Target, desulfoferrodoxin from Clostridium: MNNDLSIYVSKNSGTAVLLLQGNGTDLTCGSEPMAKIVANTTDAAQEKHVPHITKNGNNIDVSVGSVEHPMTPEHFIEWIILVSGDRLEMAKLTPDMKPRAQFHNVTSGTVYAYCNLHSLWKADI

Starting binder, a nanobody (VHH): QVQLVESGGGLVQAGGSLRLSCAASGFIPRILAMAWYRQAPGKEREWVAAIDDLGNRKRYADSVKGRFTISRDNAKNTVYLQMNSLKPEDTAVYYCNVWIQGPNLNDEKYWGQGTQVTVSA

A model of the two together, with the target as the first chain:
Amino acid sequence: MNNDLSIYVSKNSGTAVLLLQGNGTDLTCGSEPMAKIVANTTDAAQEKHVPHITKNGNNIDVSVGSVEHPMTPEHFIEWIILVSGDRLEMAKLTPDMKPRAQFHNVTSGTVYAYCNLHSLWKADI
Amino acid sequence: QVQLVESGGGLVQAGGSLRLSCAASGFIPRILAMAWYRQAPGKEREWVAAIDDLGNRKRYADSVKGRFTISRDNAKNTVYLQMNSLKPEDTAVYYCNVWIQGPNLNDEKYWGQGTQVTVSA
Repeated sequence: MNNDLSIYVSKNSGTAVLLLQGNGTDLTCGSEPMAKIVANTTDAAQEKHVPHITKNGNNIDVSVGSVEHPMTPEHFIEWIILVSGDRLEMAKLTPDMKPRAQFHNVTSGTVYAYCNLHSLWKADI
Repeated sequence: QVQLVESGGGLVQAGGSLRLSCAASGFIPRILAMAWYRQAPGKEREWVAAIDDLGNRKRYADSVKGRFTISRDNAKNTVYLQMNSLKPEDTAVYYCNVWIQGPNLNDEKYWGQGTQVTVSA
């Protein structure tokens, strides 16, 4: 499925990368191997983390999640990414924003959200 | 139940230094993040600094960058705020904040009662 998002992280530094192509098995951050994160596998509240997607004409409105996630400098949704066919679009968030994004002209795809404490979560459109 | 006790506040001259401590006690399953906030009279509580569970990712408000340093001692469940080059505008009650993953997988946020920092001109 072309909607996969390959994110690798360093647990020690918090560095995150998006792998655009190739094999991520040899990625390191300094001497630390980076690990691929898998969406929807962290032991945390699903209703606050799984993206809640509402269709709005030709657009989608995304909130994270069906119960609003905190947005504080120590605990927040850092970004929301849409993957739809050959398109990737990112809403980068800061703690003074709501954990929401709108994506235009979207009929199908997968929405990802990243929590700085609880990692990666996704939902299909 | 988690209890947070701040200490290290006091009166200091401008340009001086203070070190705040916040010790967490009680049943503490997993601390996800620790932070310092402050509230000056007549102002809203504002974020100052944060540190993650491993102590590697540290973040600071622009107003304190280069002057304040957050650190933690995981063996003591304690977070510290080293405040250098203090200014009168740093005068506030400083609060410790801790996020804990509770037994039902809900994030639980705890606050201390605060410690007063007063910086005289």

The site was a patch of target loops around Pro73, Glu74, His75 and Leu117, flanked by Asn12, Asp43 and the strand residue Glu78. The nanobody met it with all three CDRs and framework residues Tyr37 and Trp47. Numbering is sequential along each chain, not an antibody scheme.

All structures and outcomes here were computed, and none was measured. Each mutant was built on and compared with the best design so far, called the reference.

## Mutant 1: p.Ala33Ser

Ala33 in CDR1 sat against the target's Glu74 and Leu117. Putting serine into the reference here shifted predicted binding unfavorably, and the mutation was dropped. The complex could not be modelled reliably, but a hydroxyl may have been costly to bury beside a leucine.

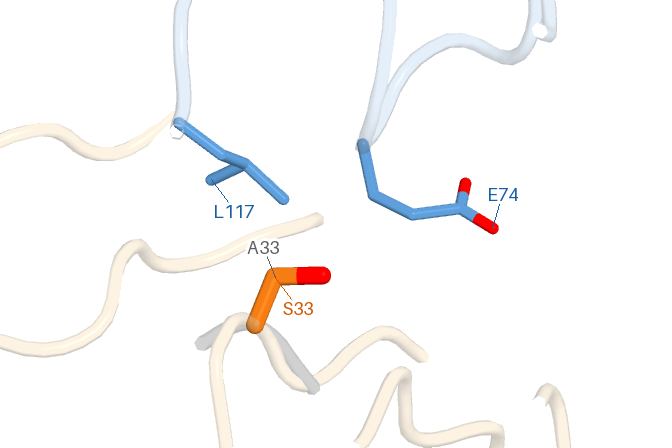
p.Ala33Ser beside target Glu74 and Leu117, with the old side chain gray, the new one orange and target residues blue. Each close-up shows one of several predicted models, with close polar atoms joined by dashes; only those that persist from model to model count as bonds in the text.

## Mutant 2: p.Asp107Tyr

Asp107 in CDR3 lay against the target's His75 and hydrogen-bonded to it. The complex bearing tyrosine was predicted to be far looser, so the reference stood. No dependable binding mode emerged. Replacing a small carboxylate with a bulky ring probably sacrificed the histidine pairing.

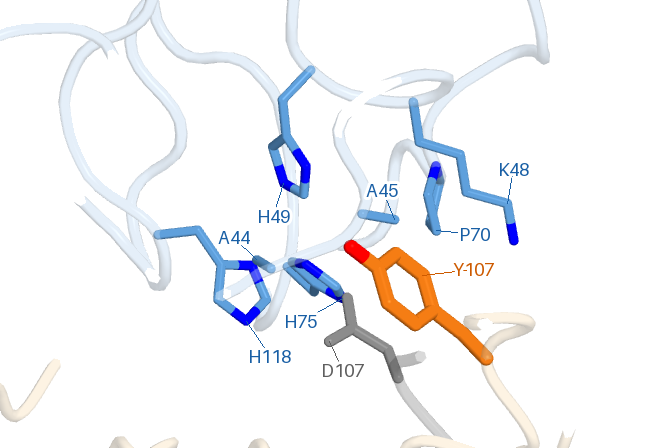
p.Asp107Tyr among target residues including His49, Pro70, His75 and His118.

## Mutant 3: p.Asn56Gln

Asn56 in CDR2 touched the target's Asn12 and hydrogen-bonded to its backbone. Glutamine was predicted to be neutral for binding and was not kept. It retained the contact without the hydrogen bond, suggesting that this bond contributed little.

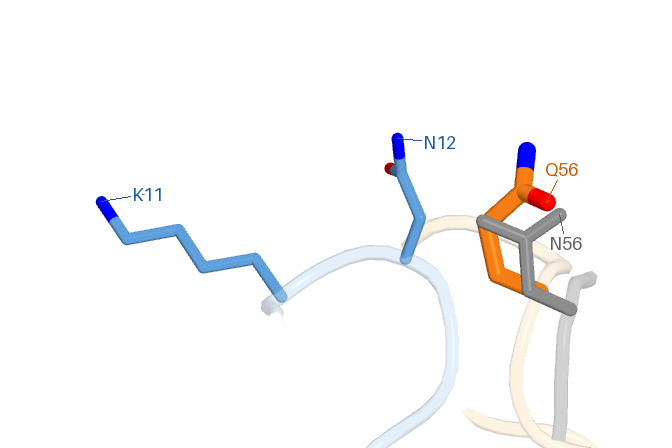
p.Asn56Gln near target Lys11 and Asn12.

## Mutant 4: p.Asp107Gln

This mutation again replaced the CDR3 aspartate paired with the target's His75. Glutamine moved predicted binding sharply in the unfavorable direction and was discarded, with the binder's placement uncertain. Like tyrosine, it is uncharged and longer than aspartate, so the position may have needed the charge, the short reach or both.

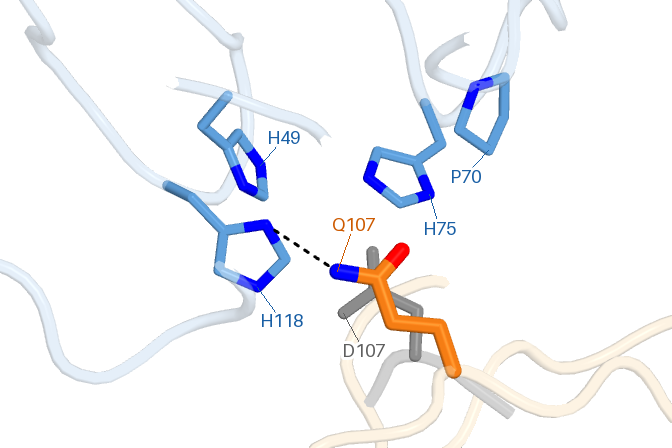
p.Asp107Gln with target His49, Pro70, His75 and His118.

## Mutant 5: p.Gln101Tyr

Gln101 in CDR3 hydrogen-bonded to the backbone of the target's Asp43. With tyrosine, the modelled complex was likely looser, and glutamine stayed. The mutant's pose was unreliable, though a rigid ring plausibly could not reproduce the flexible amide's reach to that backbone.

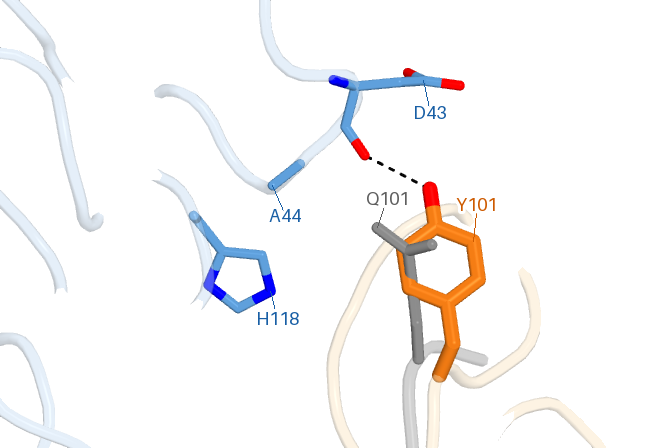
p.Gln101Tyr near target Asp43, Ala44 and His118.

## Mutant 6: p.Gly102Tyr

Gly102 in CDR3 had no lasting contact with the target. Tyrosine was predicted to be favorable for binding, and this mutant became the reference. The new ring made no consistent contact either, but its neighbor Gln101 gained a hydrogen bond to the target's His118. The benefit may have been indirect, since replacing glycine restricts a loop's conformations.

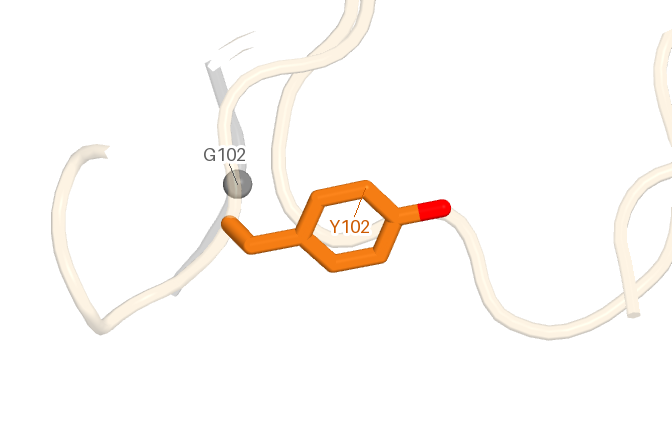
p.Gly102Tyr, with no target residue near enough to draw.

## Mutant 7: p.Arg57Thr

Arg57 in CDR2 rested on the target's Gly14 and formed a salt bridge with its Glu78. Threonine shifted predicted binding very unfavorably and was rejected. There was no trustworthy structure to inspect, but a short, neutral side chain cannot form that salt bridge, which probably explained the loss.

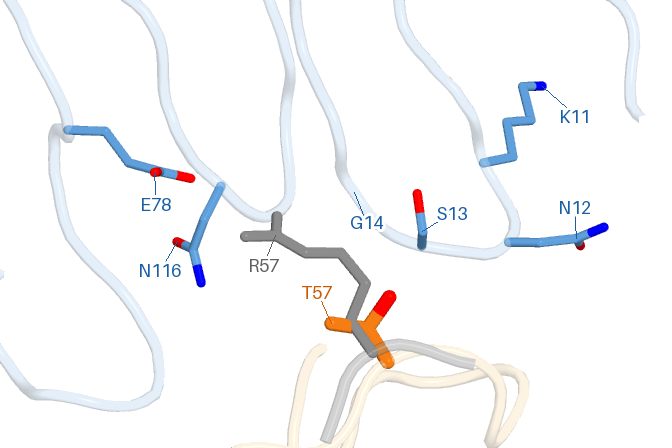
p.Arg57Thr laid onto the earlier design's pose, with target residues including Asn12, Gly14 and Glu78.

## Mutant 8: p.Arg59Lys

Arg59 in CDR2 hydrogen-bonded to the backbone of the target's Pro73. The lysine complex was predicted to be looser than the reference, so arginine remained. Lysine only grazed the target's Pro73, Phe76, Glu78 and Asn116. Since the charge was preserved, the reach and hydrogen-bonding geometry of the guanidinium group seemed to matter.

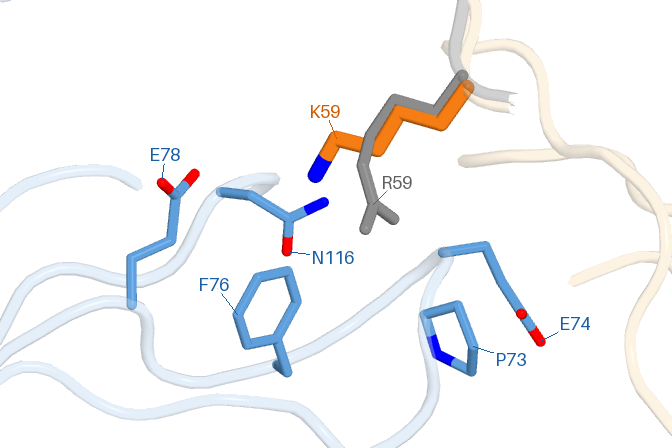
p.Arg59Lys near target Pro73, Phe76, Glu78 and Asn116.

## Mutant 9: p.Asp53Ser

Asp53 in CDR2 did not consistently touch the target. Serine was neutral for predicted binding and was not carried forward. It also stayed clear of the target, so removing the charge apparently cost the interface nothing.

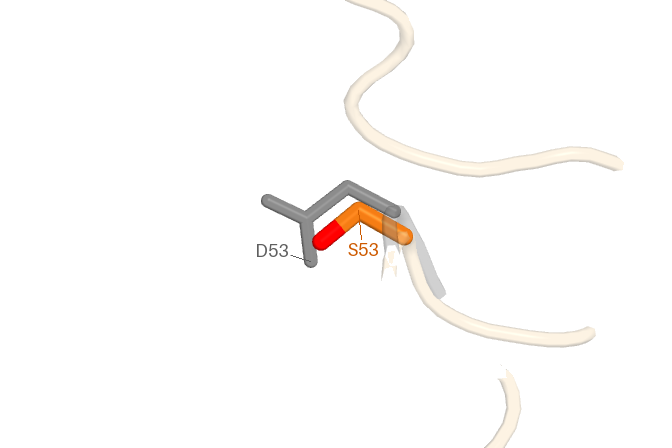
p.Asp53Ser, with no target residue close enough to show.

## Mutant 10: p.Asp52Glu

Asp52 in CDR2 just brushed the target's Leu117. Glutamate shifted predicted binding favorably and joined Tyr102 in the reference. It hydrogen-bonded to the target's Asn116 and nestled against that residue and Leu117. The extra methylene likely supplied the reach that aspartate lacked.

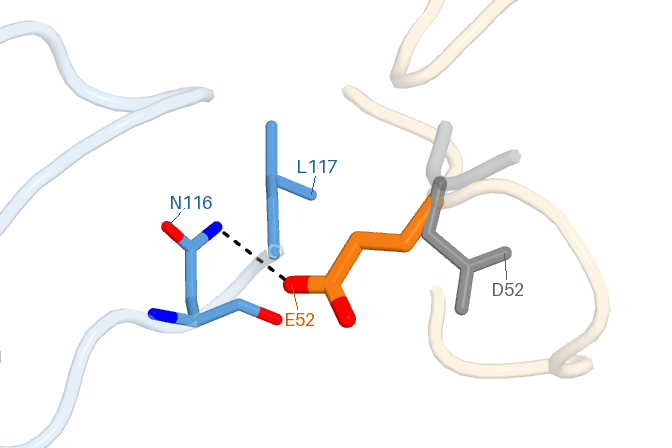
p.Asp52Glu beside target Asn116 and Leu117.

## Mutant 11: p.Gly55Tyr

Gly55 in CDR2 made only glancing contact with the target's Lys11 and Asn12. The complex bearing tyrosine was predicted to be far tighter, and it became the reference.

Tyr55 lay against the target's Val9, Lys11 and Gly14, and formed a backbone-to-backbone hydrogen bond with its Ser13. The binder's Leu54 gained contact with target Leu117 and Ser119, while its Ala33 lost contact with target Glu74. The ring probably covered surface that glycine had left open and helped seat the surrounding loop.

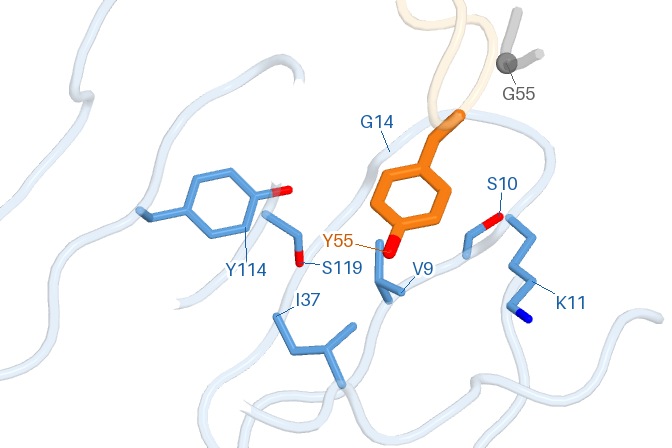
p.Gly55Tyr among target residues including Val9, Lys11, Gly14 and Ile37.

## Mutant 12: p.Leu32Tyr

Leu32 in CDR1 leaned on the target's Leu117 and His118. Tyrosine was predicted to be unfavorable for binding and was dropped. It touched the same residues, and the binder's Asn97 even gained a hydrogen bond to target Glu74, so the contacts did not explain the decline.

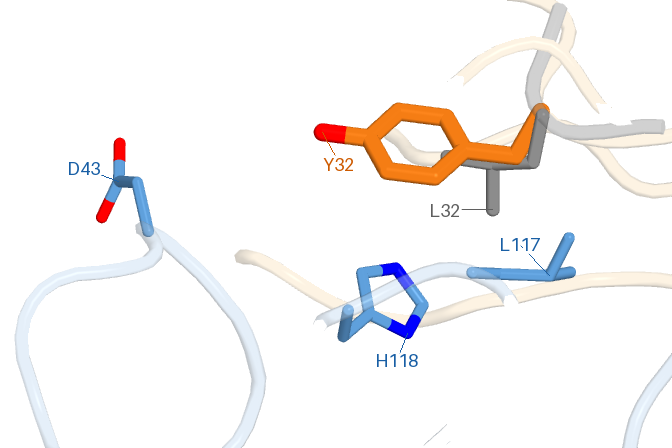
p.Leu32Tyr near target Asp43, Leu117 and His118.

## Mutant 13: p.Tyr55Phe

Tyr55 in CDR2 covered the target's Val9, Lys11 and Gly14, with a backbone hydrogen bond to its Ser13. Phenylalanine left predicted binding about where it was, so tyrosine stayed.

Phe55 kept those interactions, reached target Ile37 and added a backbone hydrogen bond with target Gly14. The binder's Asn56 also bonded to the backbone of target Lys11. These additions brought no clear gain, but the result suggested that the ring mattered and the hydroxyl was dispensable.

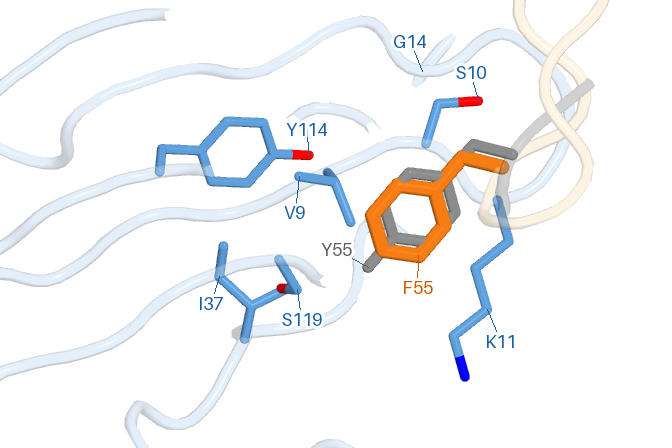
p.Tyr55Phe with target residues including Val9, Lys11, Gly14 and Ile37.

## Mutant 14: p.Asn56Trp

In this reference, Asn56 in CDR2 only skimmed the target's Asn12. The modelled tryptophan complex was likely no different in strength, and the mutation was not retained. The indole touched target Lys11 and Asn12 only lightly. As with glutamine, the position behaved like a tolerant edge of the interface.

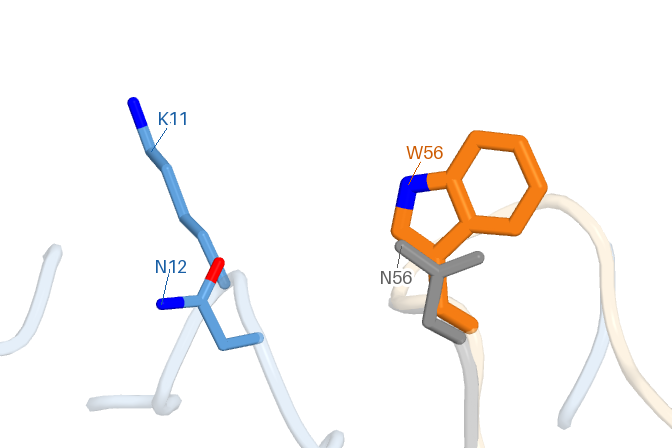
p.Asn56Trp near target Lys11 and Asn12.

## Mutant 15: p.Glu52Arg

Glu52 in CDR2 hydrogen-bonded to the target's Asn116 and contacted it and Leu117, while lying near the like-charged target Glu78. Arginine was predicted to be strongly unfavorable for binding, so glutamate stayed.

Arg52 touched target Leu117 and bonded to the backbone of target Asn116. The binder's Ala33 regained target Glu74, and its Arg57 picked up the target's Lys11 backbone and Asn12. However, the binder's Leu54 lost target Leu117 and Ser119, and its Tyr55 lost target Val9. Where aspartate had seemed too short, arginine may have been too long, disturbing CDR2 enough to outweigh any relief of charge repulsion.

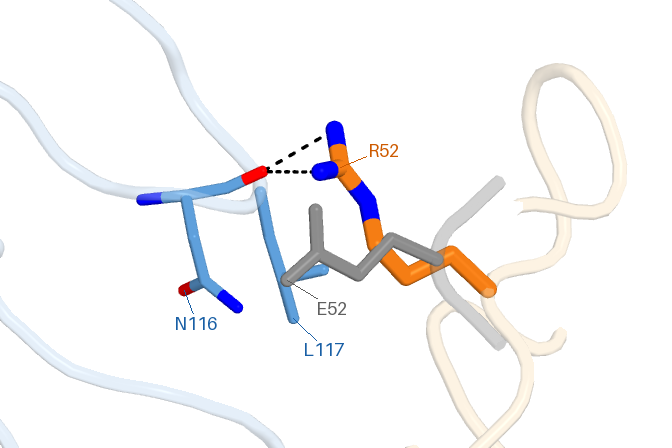
p.Glu52Arg beside target Asn116 and Leu117.

## Mutant 16: p.Asn106Asp

Asn106 in CDR3 had no persistent target contact. Aspartate left predicted binding essentially unchanged and was not adopted. Its negative charge came near the target's Glu47, but any repulsion was apparently too weak to matter.

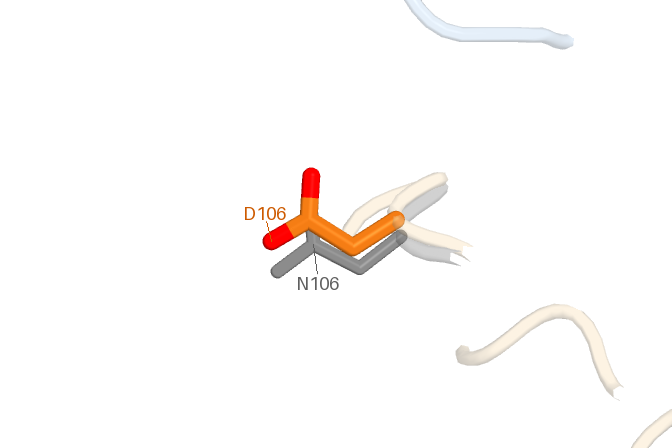
p.Asn106Asp, with no target residue drawn at this range.

## The resulting design

The best design was mutant 11, carrying p.Asp52Glu/p.Gly55Tyr/p.Gly102Tyr. Its interface was modelled with confidence, and its predicted binding was far better than that of the starting nanobody.

Final sequence: QVQLVESGGGLVQAGGSLRLSCAASGFIPRILAMAWYRQAPGKEREWVAAIEDLYNRKRYADSVKGRFTISRDNAKNTVYLQMNSLKPEDTAVYYCNVWIQYPNLNDEKYWGQGTQVTVSA

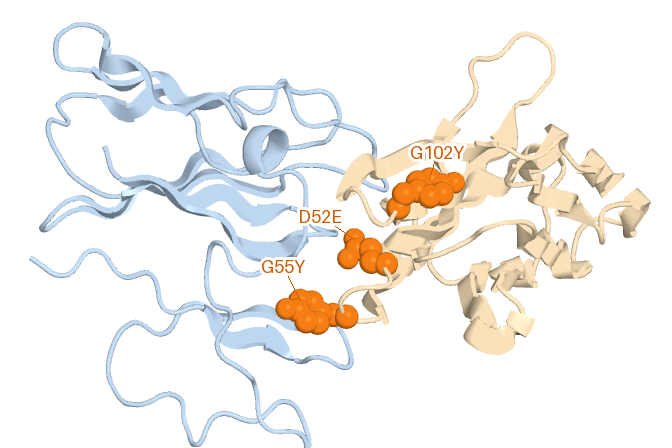
The whole final complex, with the target pale blue, the binder pale orange and side chains differing from the start as orange spheres.

## What this target wants

In CDR2, the predictions favored an aromatic ring at position 55, either tyrosine or phenylalanine, over the target's Val9, Lys11 and Gly14. They favored glutamate at 52 to reach target Asn116, and arginine at both 57 and 59, for target Glu78 and the target's Pro73 backbone respectively.

In CDR3, they favored Asp107 against target His75, Gln101 between the target's Asp43 backbone and His118, and tyrosine over glycine at 102, perhaps for loop shape. In CDR1, the aliphatic Leu32 and small Ala33 suited the target's Leu117. The binder's Tyr37 and Trp99 hydrogen-bonded to target Glu74, its Trp47 met target Pro73 and its Leu105 met target Asp43 and Ala44, but none of these was varied.

The predictions argued most strongly against losing the binder's Arg57 or Asp107, or placing arginine at 52. They also disfavored tyrosine at 32 or 101, serine at 33 and lysine at 59. Binder positions 53, 56 and 106 tolerated the substitutions tried, with no predicted gain.